The target was a two-component response regulator from Bacteroidota, possibly a single domain of the full protein, and the binder was a 113-residue nanobody.

Target sequence: MKKILLVDDEPNIIMALEYTLRKNNYNIFIARDGEEAILLSEKLQPDLIILDIMMPKVDGYEVLEYLRQHETLKYTTQTIIISAKQKETDVQKALSLGAKEYIKKPFSMKKLLNTVTDLLTPNQ

Starting nanobody: DVQLQASGGGSVQAGGSLRLSCVASQNELSKRPFGWYRQVPGSQRERVALIVRTFKKYAGSVEGRFTISRDNAKNSIYLQMNNLKPEDSAVYYCRALESPQYWGQGTQVTVSS

Computed backbone of the complex, before any changes:
């Protein structure tokens, strides 16, 4: 069962994501900020992180930087950014730090689920 | 269980430098997340530096002045504090992030103007 870490400080977004992803047989873990995301990433070694950029203390860019520097997770953990930040420079910064996809808020849950399935299903 | 004791505190004039040390009782420092924290009486503890493997993060108030580092051979985590200011005066603690309730006694840093 693939492990997904949801990182967002908005309870309604977390609730909707968790509900949808659990119904699709993913193992869901939740972090409320970037520090908790780093701690859980070390403990759980998730297959995917769905990550908000705008967070207190440790933001999403800093989580991406941590993952990029990590000797094992940089190869085993993929990331999707979900953010209200709309500027192309924000998108390019996230992608340059290793994010696989960038999804702007507000977003379609169907599009999100399709993106998750594409990333976590081998496409050989 | 990792036990950590901070040392190296003292009194220094503004603009001076101090180096804090934190020695762990166990040898697996290279992969464990560590933080340096400080506390002024009556306030909550503030994290001033974080190290996770090679990743480092600093509080904005100390960015460019403080440097966290790790010496695995000496089983130690350091905080180099440069250009110290009176507002940096506090009790400083080190903690492994995986051991959230163990703070130890800390080490006092006092910066006079």
């Amino acid at each position: 069962m693939k492990k997904i870490l949801l990182v967002d400080d908005e309870p309604n977004i977390i609730m909707a994501l968790e509900y949808t992803l659990r119904k699709n047989n993913y193992n869901i873990f939740i972090a409320r900020d970037g520090e908790e995301a780093i701690l859980l990433s070390e403990k759980l070694q998730p297959d995917l992180i769905i990550l908000d950029i705008m967070m207190p203390k440790v933001d999403g860019y800093e989580v991406l930087e941590y993952l990029r520097q990590h000797e094992t997770l940089k190869y085993t953990t993929q990331t999707i950014i979900i953010s209200a930040k709309q500027k192309e420079t924000d998108v390019q910064k996230a992608l340059s730090l290793g994010a696989k996809e960038y999804i702007k808020k507000p977003f379609s849950m169907k599009k999100l689920l399709n993106t998750v399935t594409d990333l976590l299903t081998p496409n050989q | 269980d990792v036990q950590l004791q901070a040392s190296g505190g003292g009194s220094v004039q503004a603009g001076g430098s101090l180096r804090l040390s934190c020695v762990a009782s166990q040898n697996e420092l290279s992969k464990r997340p560590f933080g340096w924290y400080r506390q002024v009486p009556g306030s909550q503890r503030e994290r001033v530096a974080l190290i996770v493997r090679t990743f480092k993060k600093y509080a904005g108030s100390v960015e460019g002045r403080f440097t966290i580092s790790r010496d695995n051979a000496k089983n130690s985590i350091y905080l180099q504090m440069n250009n110290l200011k009176p507002e940096d005066s506090a009790v400083y603690y080190c903690r492994a992030l995986e051991s959230p309730q163990y703070w130890g006694q800390g080490t006092q840093v006092t910066v006079s103007s």

The target's site was largely acidic. Its helices contributed Glu35, Glu42, Glu62 and Glu65 alongside Ile38, Leu39, Tyr66 and Gln69, and its loops added Lys57, Val58, His70 and Glu71. The starting nanobody met it mainly through CDR2, with support from Pro33 in CDR1, Leu97 in CDR3 and framework Arg47. Numbering ran sequentially along each chain and followed no antibody scheme.

All structures and binding outcomes here came from prediction, not measurement. Each step applied substitutions to the baseline, the best nanobody up to that point, and was compared with it.

The first step, p.Arg53Tyr in CDR2, came out behind in the prediction. Arg53 had formed salt bridges with the target's Glu42 and Glu71, hydrogen-bonded to His70, and lain against His70 and Glu71. The tyrosine variant could not be placed confidently on the target. Tyrosine can donate a hydrogen bond but has no positive charge, which probably mattered between these glutamates.

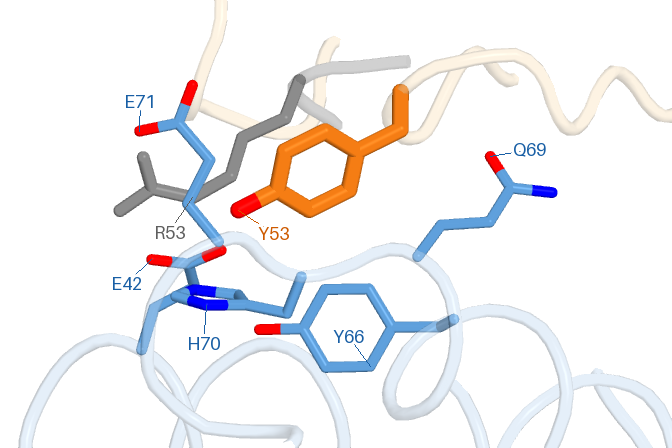
The p.Arg53Tyr substitution near target Glu42, His70 and Glu71, with the old side chain in gray, the new one in orange and target residues in blue. Each close-up shows one of several predicted models, with close polar atoms joined by dashes; the description keeps to bonds found in a majority of the models.

With p.Lys57Arg, also in CDR2, the nanobody was less likely to bind, by the model. Its Lys57 had rested against the target's Glu62 and formed a salt bridge with it. Arginine kept the charge, yet no reliable complex emerged, suggesting that the size or shape of the charged group also counted.

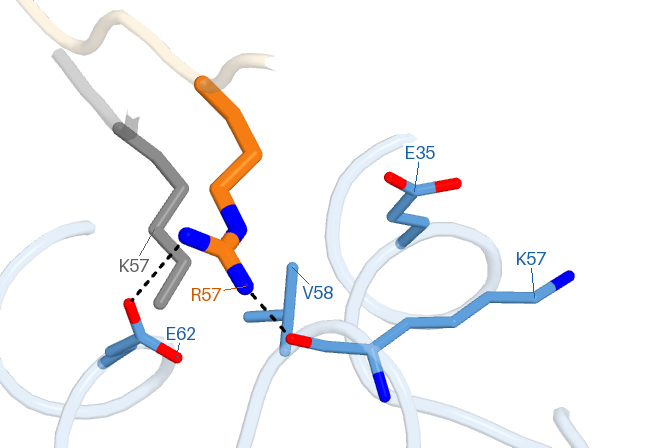
The p.Lys57Arg substitution with target Glu35, Lys57, Val58 and Glu62.

Next, p.Arg53Gly was a predicted loss. Glycine left no side chain to reach the target's Glu42, His70 or Glu71, and the binding mode became uncertain. Added flexibility in the loop may have contributed.

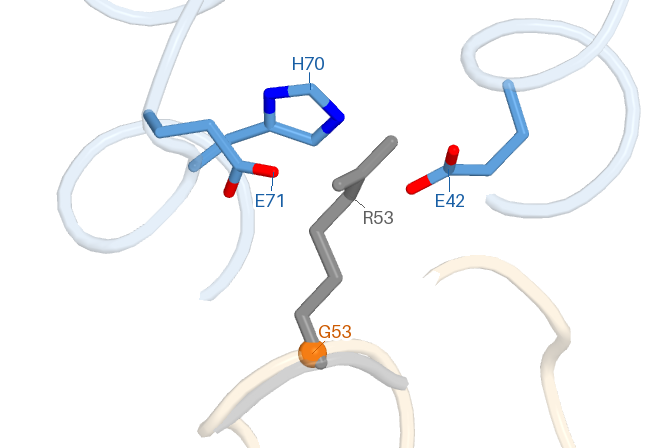
The p.Arg53Gly variant laid onto the baseline pose, beside target Glu42, His70 and Glu71.

The CDR2 substitution p.Phe55Ala was inferior by the predicted score. The phenylalanine ring had lain against the target's Glu62, Glu65 and Tyr66, while the backbone hydrogen-bonded to Gln69. Alanine's methyl group could cover little of that surface, a plausible reason why the model found no convincing arrangement.

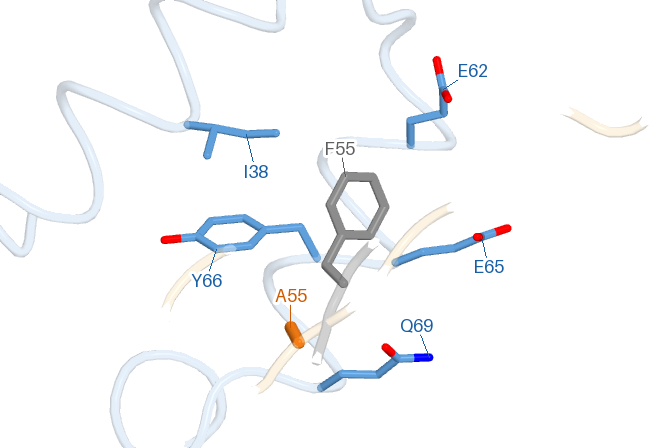
The p.Phe55Ala substitution among target Ile38, Glu62, Glu65, Tyr66 and Gln69.

Combining p.Arg53Leu+p.Phe55Leu+p.Lys57Arg gave a predicted loss. It removed the charge facing the target's Glu42 and Glu71, took the ring away from Tyr66, and reshaped the partner of Glu62. No dependable pose resulted, and the effect could not be divided among the substitutions.

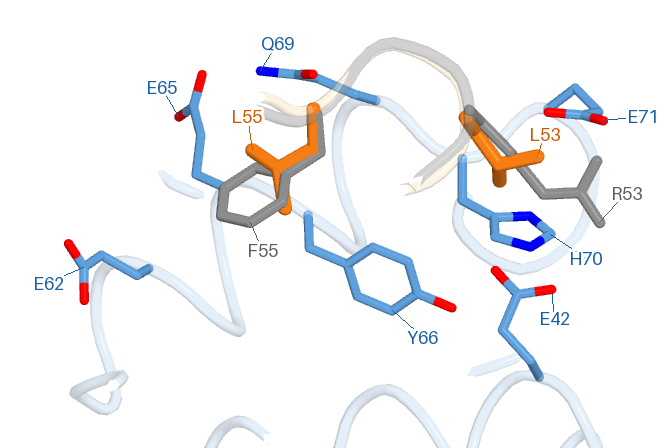
The p.Arg53Leu and p.Phe55Leu substitutions laid onto the baseline pose, near target Glu42, Glu62, Tyr66 and Glu71.

The p.Lys57Gln variant came out behind in the prediction. Glutamine is polar and fairly long, but being neutral it could not reproduce the salt bridge to the target's Glu62, and the docking was uncertain. Taken with the arginine result, this suggested a need for both the charge and the shape of lysine.

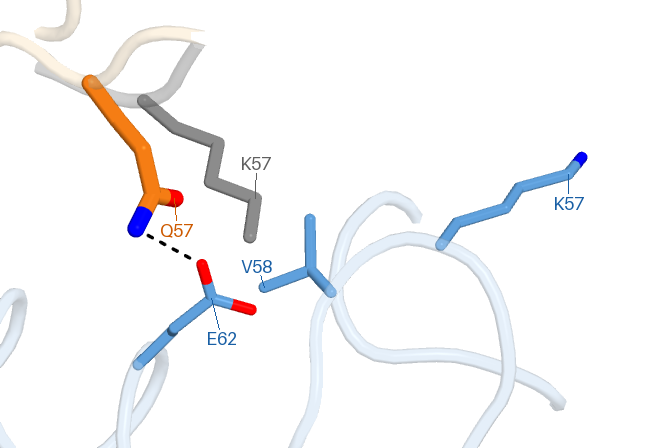
The p.Lys57Gln substitution beside target Lys57, Val58 and Glu62.

By the model, p.Phe55Tyr made the nanobody less likely to bind. It added only a hydroxyl to the ring that had touched the target's Glu62, Glu65 and Tyr66, but the complex was no longer well defined. The hydroxyl may have been crowded or buried without a partner, though there were no trustworthy contacts to confirm it.

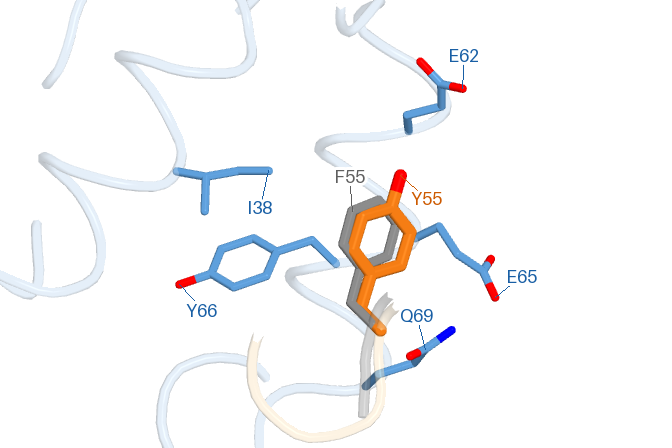
The p.Phe55Tyr variant laid onto the baseline pose, among target Ile38, Glu62, Glu65 and Tyr66.

The step p.Pro33Ser+p.Arg53Lys+p.Thr54Val was inferior by the predicted score. Serine put a polar group where proline had touched the target's Leu39, and valine lacked the hydroxyl of Thr54, which had hydrogen-bonded to Gln69. Lysine stayed positive near Glu42 and Glu71 but offered fewer hydrogen-bond donors than arginine. Any of these could have accounted for the unsettled pose.

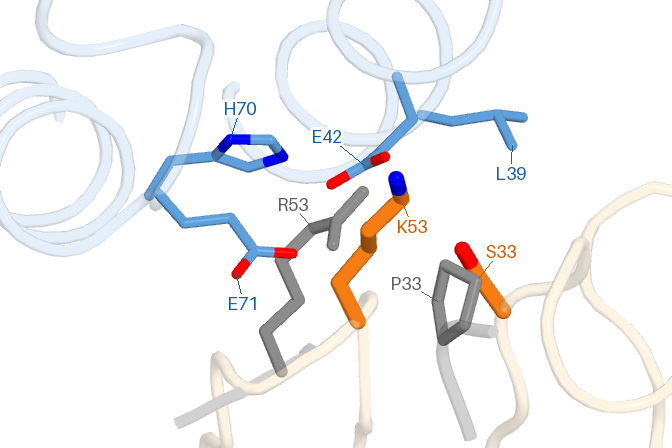
The p.Pro33Ser and p.Arg53Lys substitutions near target Leu39, Glu42, His70 and Glu71.

For p.Pro33Ala+p.Arg53Thr+p.Lys57Thr, the outcome was a predicted loss. Short, neutral threonines replaced the partners of the target's Glu42, Glu71 and Glu62, and alanine offered Leu39 less surface. The model could not position this variant reliably. Lost charge was a plausible cause, although no substitution was isolated.

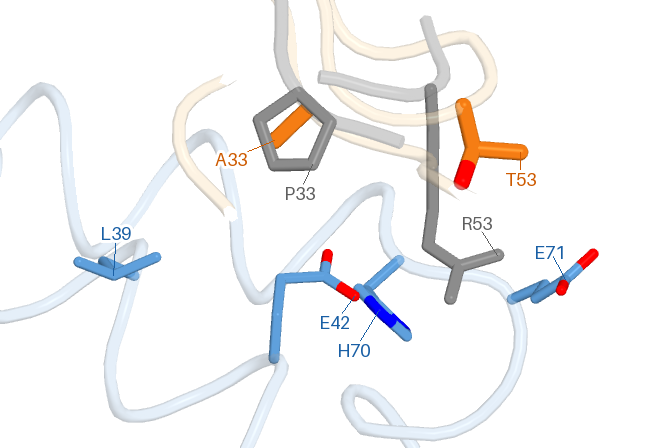
The p.Pro33Ala and p.Arg53Thr substitutions with target Leu39, Glu42, His70 and Glu71.

In CDR3, p.Leu97Trp came out behind in the prediction. Leucine had sat against the target's Glu35 and Leu39. The rigid, much larger indole may not have fitted that space, and the variant had no clear binding mode.

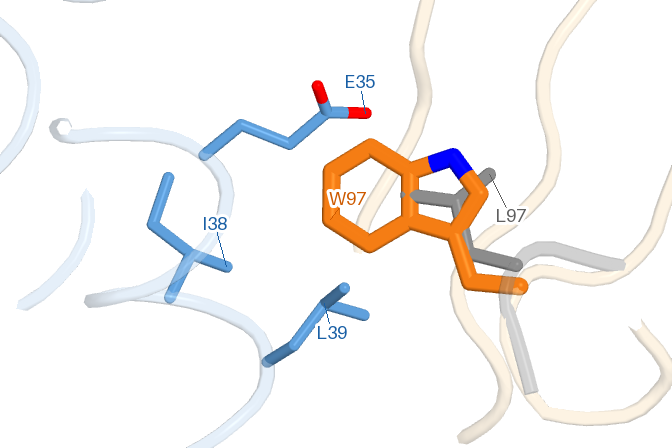
The p.Leu97Trp variant laid onto the baseline pose, beside target Glu35, Ile38 and Leu39.

On its own, p.Phe55Leu left the nanobody less likely to bind, by the model. Leucine kept the position hydrophobic but lacked the flat face that had met the target's Glu65 and Tyr66. The pose was again doubtful, suggesting that hydrophobicity alone was insufficient.

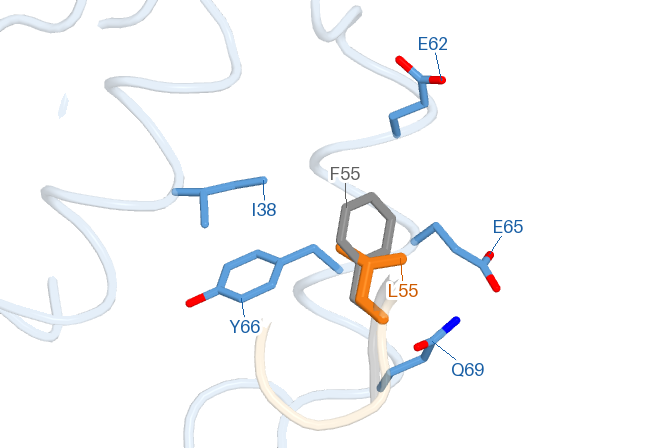
The p.Phe55Leu variant laid onto the baseline pose, near target Glu62, Glu65, Tyr66 and Gln69.

A predicted loss followed p.Val52Ser+p.Thr54Phe+p.Phe55Tyr. Serine made the contact with the target's Ile38 and Tyr66 polar, and phenylalanine could not supply a side-chain hydrogen bond to Gln69. No credible complex was found. Since p.Phe55Tyr had already lost alone, this said little about its companions.

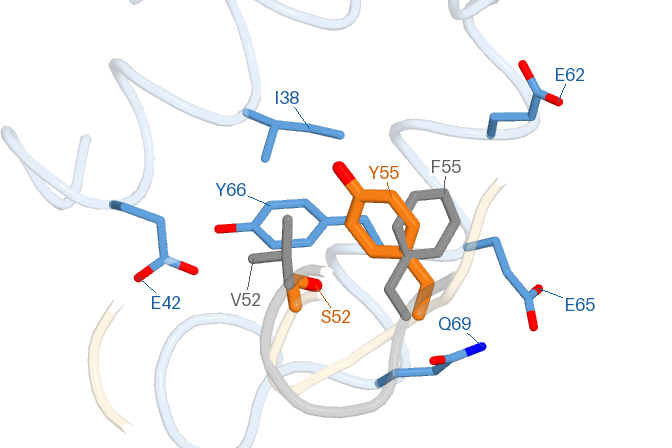
The p.Val52Ser and p.Phe55Tyr substitutions laid onto the baseline pose, near target Ile38, Glu42, Glu65 and Tyr66.

In CDR1, p.Arg32Phe came out ahead in the prediction and became the baseline. Neither side chain touched the target consistently. Elsewhere, the nanobody's Tyr37 gained a hydrogen bond to Glu35, its Arg53 settled against Glu42, and its Lys57 gained a salt bridge to Glu65. Arg53 lost its hydrogen bond to the target's His70, and Phe55 lost both its contact with Glu62 and its backbone bond to Gln69. These mixed shifts did not explain the gain, which may have arisen indirectly through loop conformation.

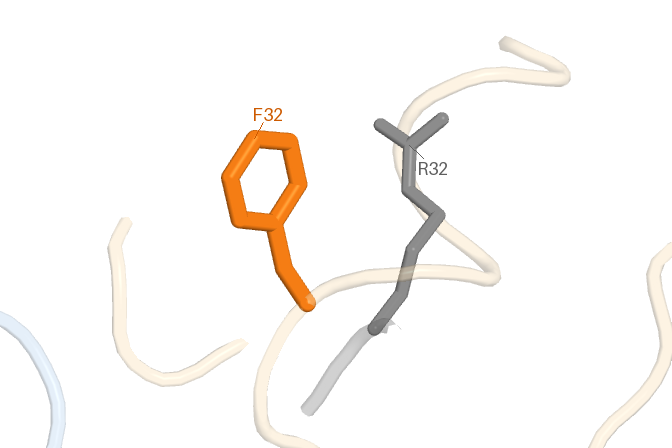
The p.Arg32Phe substitution, with no target residue close enough to be drawn.

The combination p.Pro33Leu+p.Phe34Leu+p.Phe55Trp was a large predicted gain and was carried forward with Phe32. Leu33 touched the target's Ile38 as well as Leu39, while position 34 had no lasting contact before or after. Trp55 kept the ring's contacts with the target's Glu65, Tyr66 and Gln69 and extended to Ile38 and Val58. It also hydrogen-bonded to the backbone of Glu62 and restored its own backbone bond to Gln69.

Around them, the nanobody's Arg53 and Thr54 made hydrogen bonds to His70 and Gln69 respectively, and its Arg47 gave up a salt bridge with Glu62 while coming against the target's Lys57. The Tyr37 bond to Glu35 and the Val52 contact with Ile38 disappeared. Tryptophan plausibly suited the site because it offered a broader face and a ring NH, placed differently from tyrosine's hydroxyl. However, the substitutions arrived together, so none could take the credit alone.

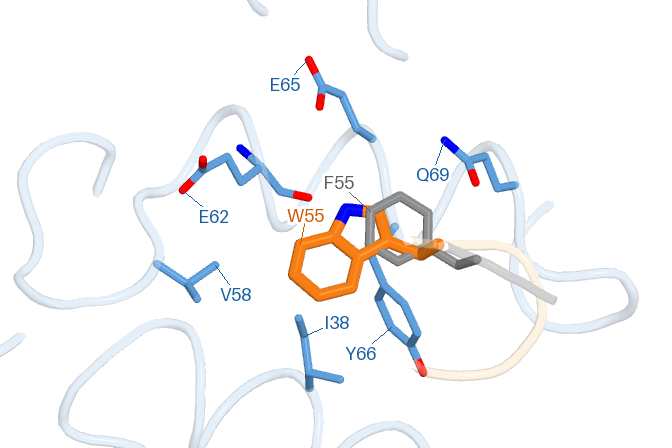
The p.Phe55Trp substitution among target Ile38, Val58, Glu62, Glu65, Tyr66 and Gln69.

Against this baseline, p.Val52Ala+p.Thr54Ala+p.Glu98Tyr was inferior by the predicted score. Ala52 kept valine's contact with the target's Tyr66 but lost Glu42, and Ala54 only grazed Gln69 where threonine had hydrogen-bonded. In CDR3, Glu98 had touched only Leu39, whereas Tyr98 also lay against Glu35 and Glu36 and hydrogen-bonded to Asp33 and the Glu36 backbone. Meanwhile, the nanobody's Leu33 left Leu39, and Trp55 lost its hydrogen bonds to Glu62 and Gln69, though it now leaned on Glu62. The new contacts at the edge apparently did not offset losses at the centre.

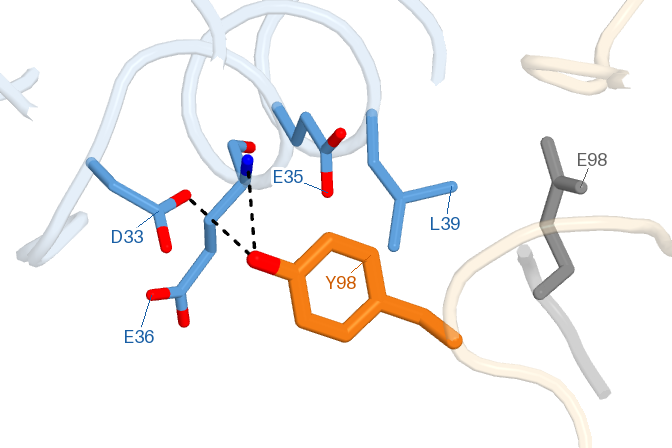
The p.Glu98Tyr substitution with target Asp33, Glu35, Glu36 and Leu39.

Alone, p.Glu98Tyr came out far behind in the prediction. The tyrosine added a contact with the target's Glu36 to the one with Leu39, but made no hydrogen bonds across the interface. The nanobody's Leu33 lost Ile38, and Trp55 lost both its packing and its backbone bond with Gln69. Both Tyr98 variants thus disturbed positions 33 and 55, perhaps because the ring shifted the whole nanobody. The contacts did not show why the single substitution fared so much worse.

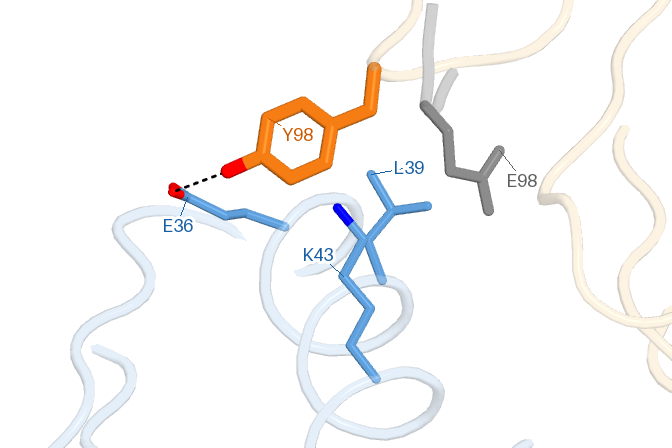
The p.Glu98Tyr substitution beside target Glu36, Leu39 and Lys43.

With p.Leu97Lys, the nanobody was less likely to bind, by the model. Lysine kept the contact with the target's Leu39 and replaced leucine's packing against Glu35 with a salt bridge, while Trp55 stopped resting on Gln69. An exposed salt bridge often barely repays the cost of shedding water. Together with the tryptophan result, this suggested that position 97 suited a compact hydrophobic side chain.

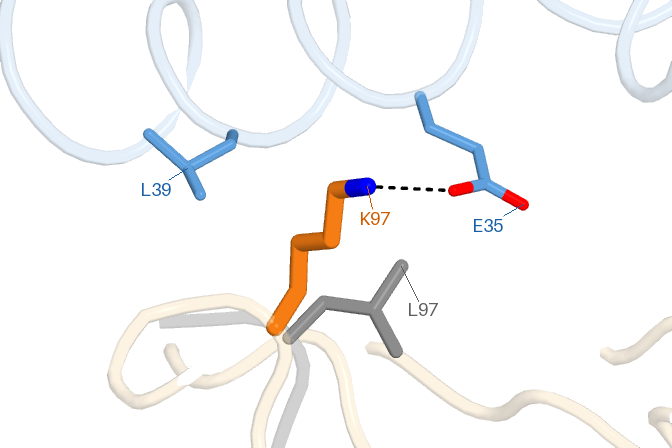
The p.Leu97Lys substitution beside target Glu35 and Leu39.

The best design overall was p.Arg32Phe+p.Pro33Leu+p.Phe34Leu+p.Phe55Trp. It came out far ahead of the start in the prediction, with a moderately confident modelled interface.

Final nanobody: DVQLQASGGGSVQAGGSLRLSCVASQNELSKFLLGWYRQVPGSQRERVALIVRTWKKYAGSVEGRFTISRDNAKNSIYLQMNNLKPEDSAVYYCRALESPQYWGQGTQVTVSS

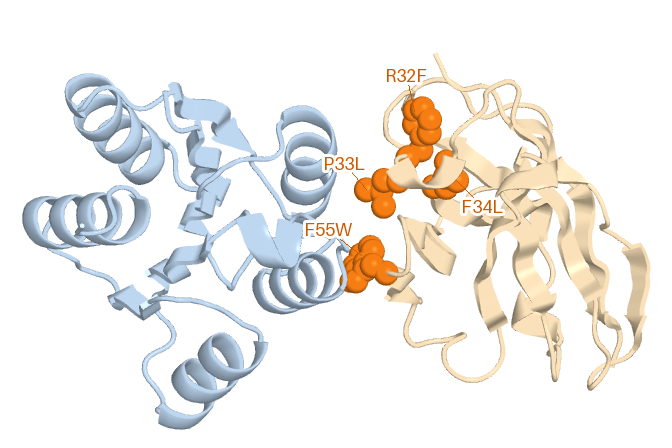
The whole final complex, with the target in pale blue, the nanobody in pale orange and side chains that differ from the start as orange spheres.

The predictions favored a hydrophobic centre flanked by well-placed positive charges. The nanobody's Trp55 covered the target's Ile38, Val58, Glu65 and Tyr66, supported by Leu33 on Ile38 and Leu39, Val52 on Tyr66, and Leu97 on Leu39. Around this centre, the nanobody's Arg53 paired with Glu42 and Glu71, its Lys57 with Glu62 and its Arg47 with Glu35, while Thr54 supplied a hydrogen bond to Gln69. Phenylalanine was preferred to arginine at position 32, despite making no steady contact.

The predictions argued against removing the charge at nanobody position 53, replacing Lys57 even with arginine, and putting alanine, leucine or tyrosine at 55. They also disfavored tryptophan or lysine at 97 and tyrosine at 98, where extra peripheral contacts came with a looser hold at the centre.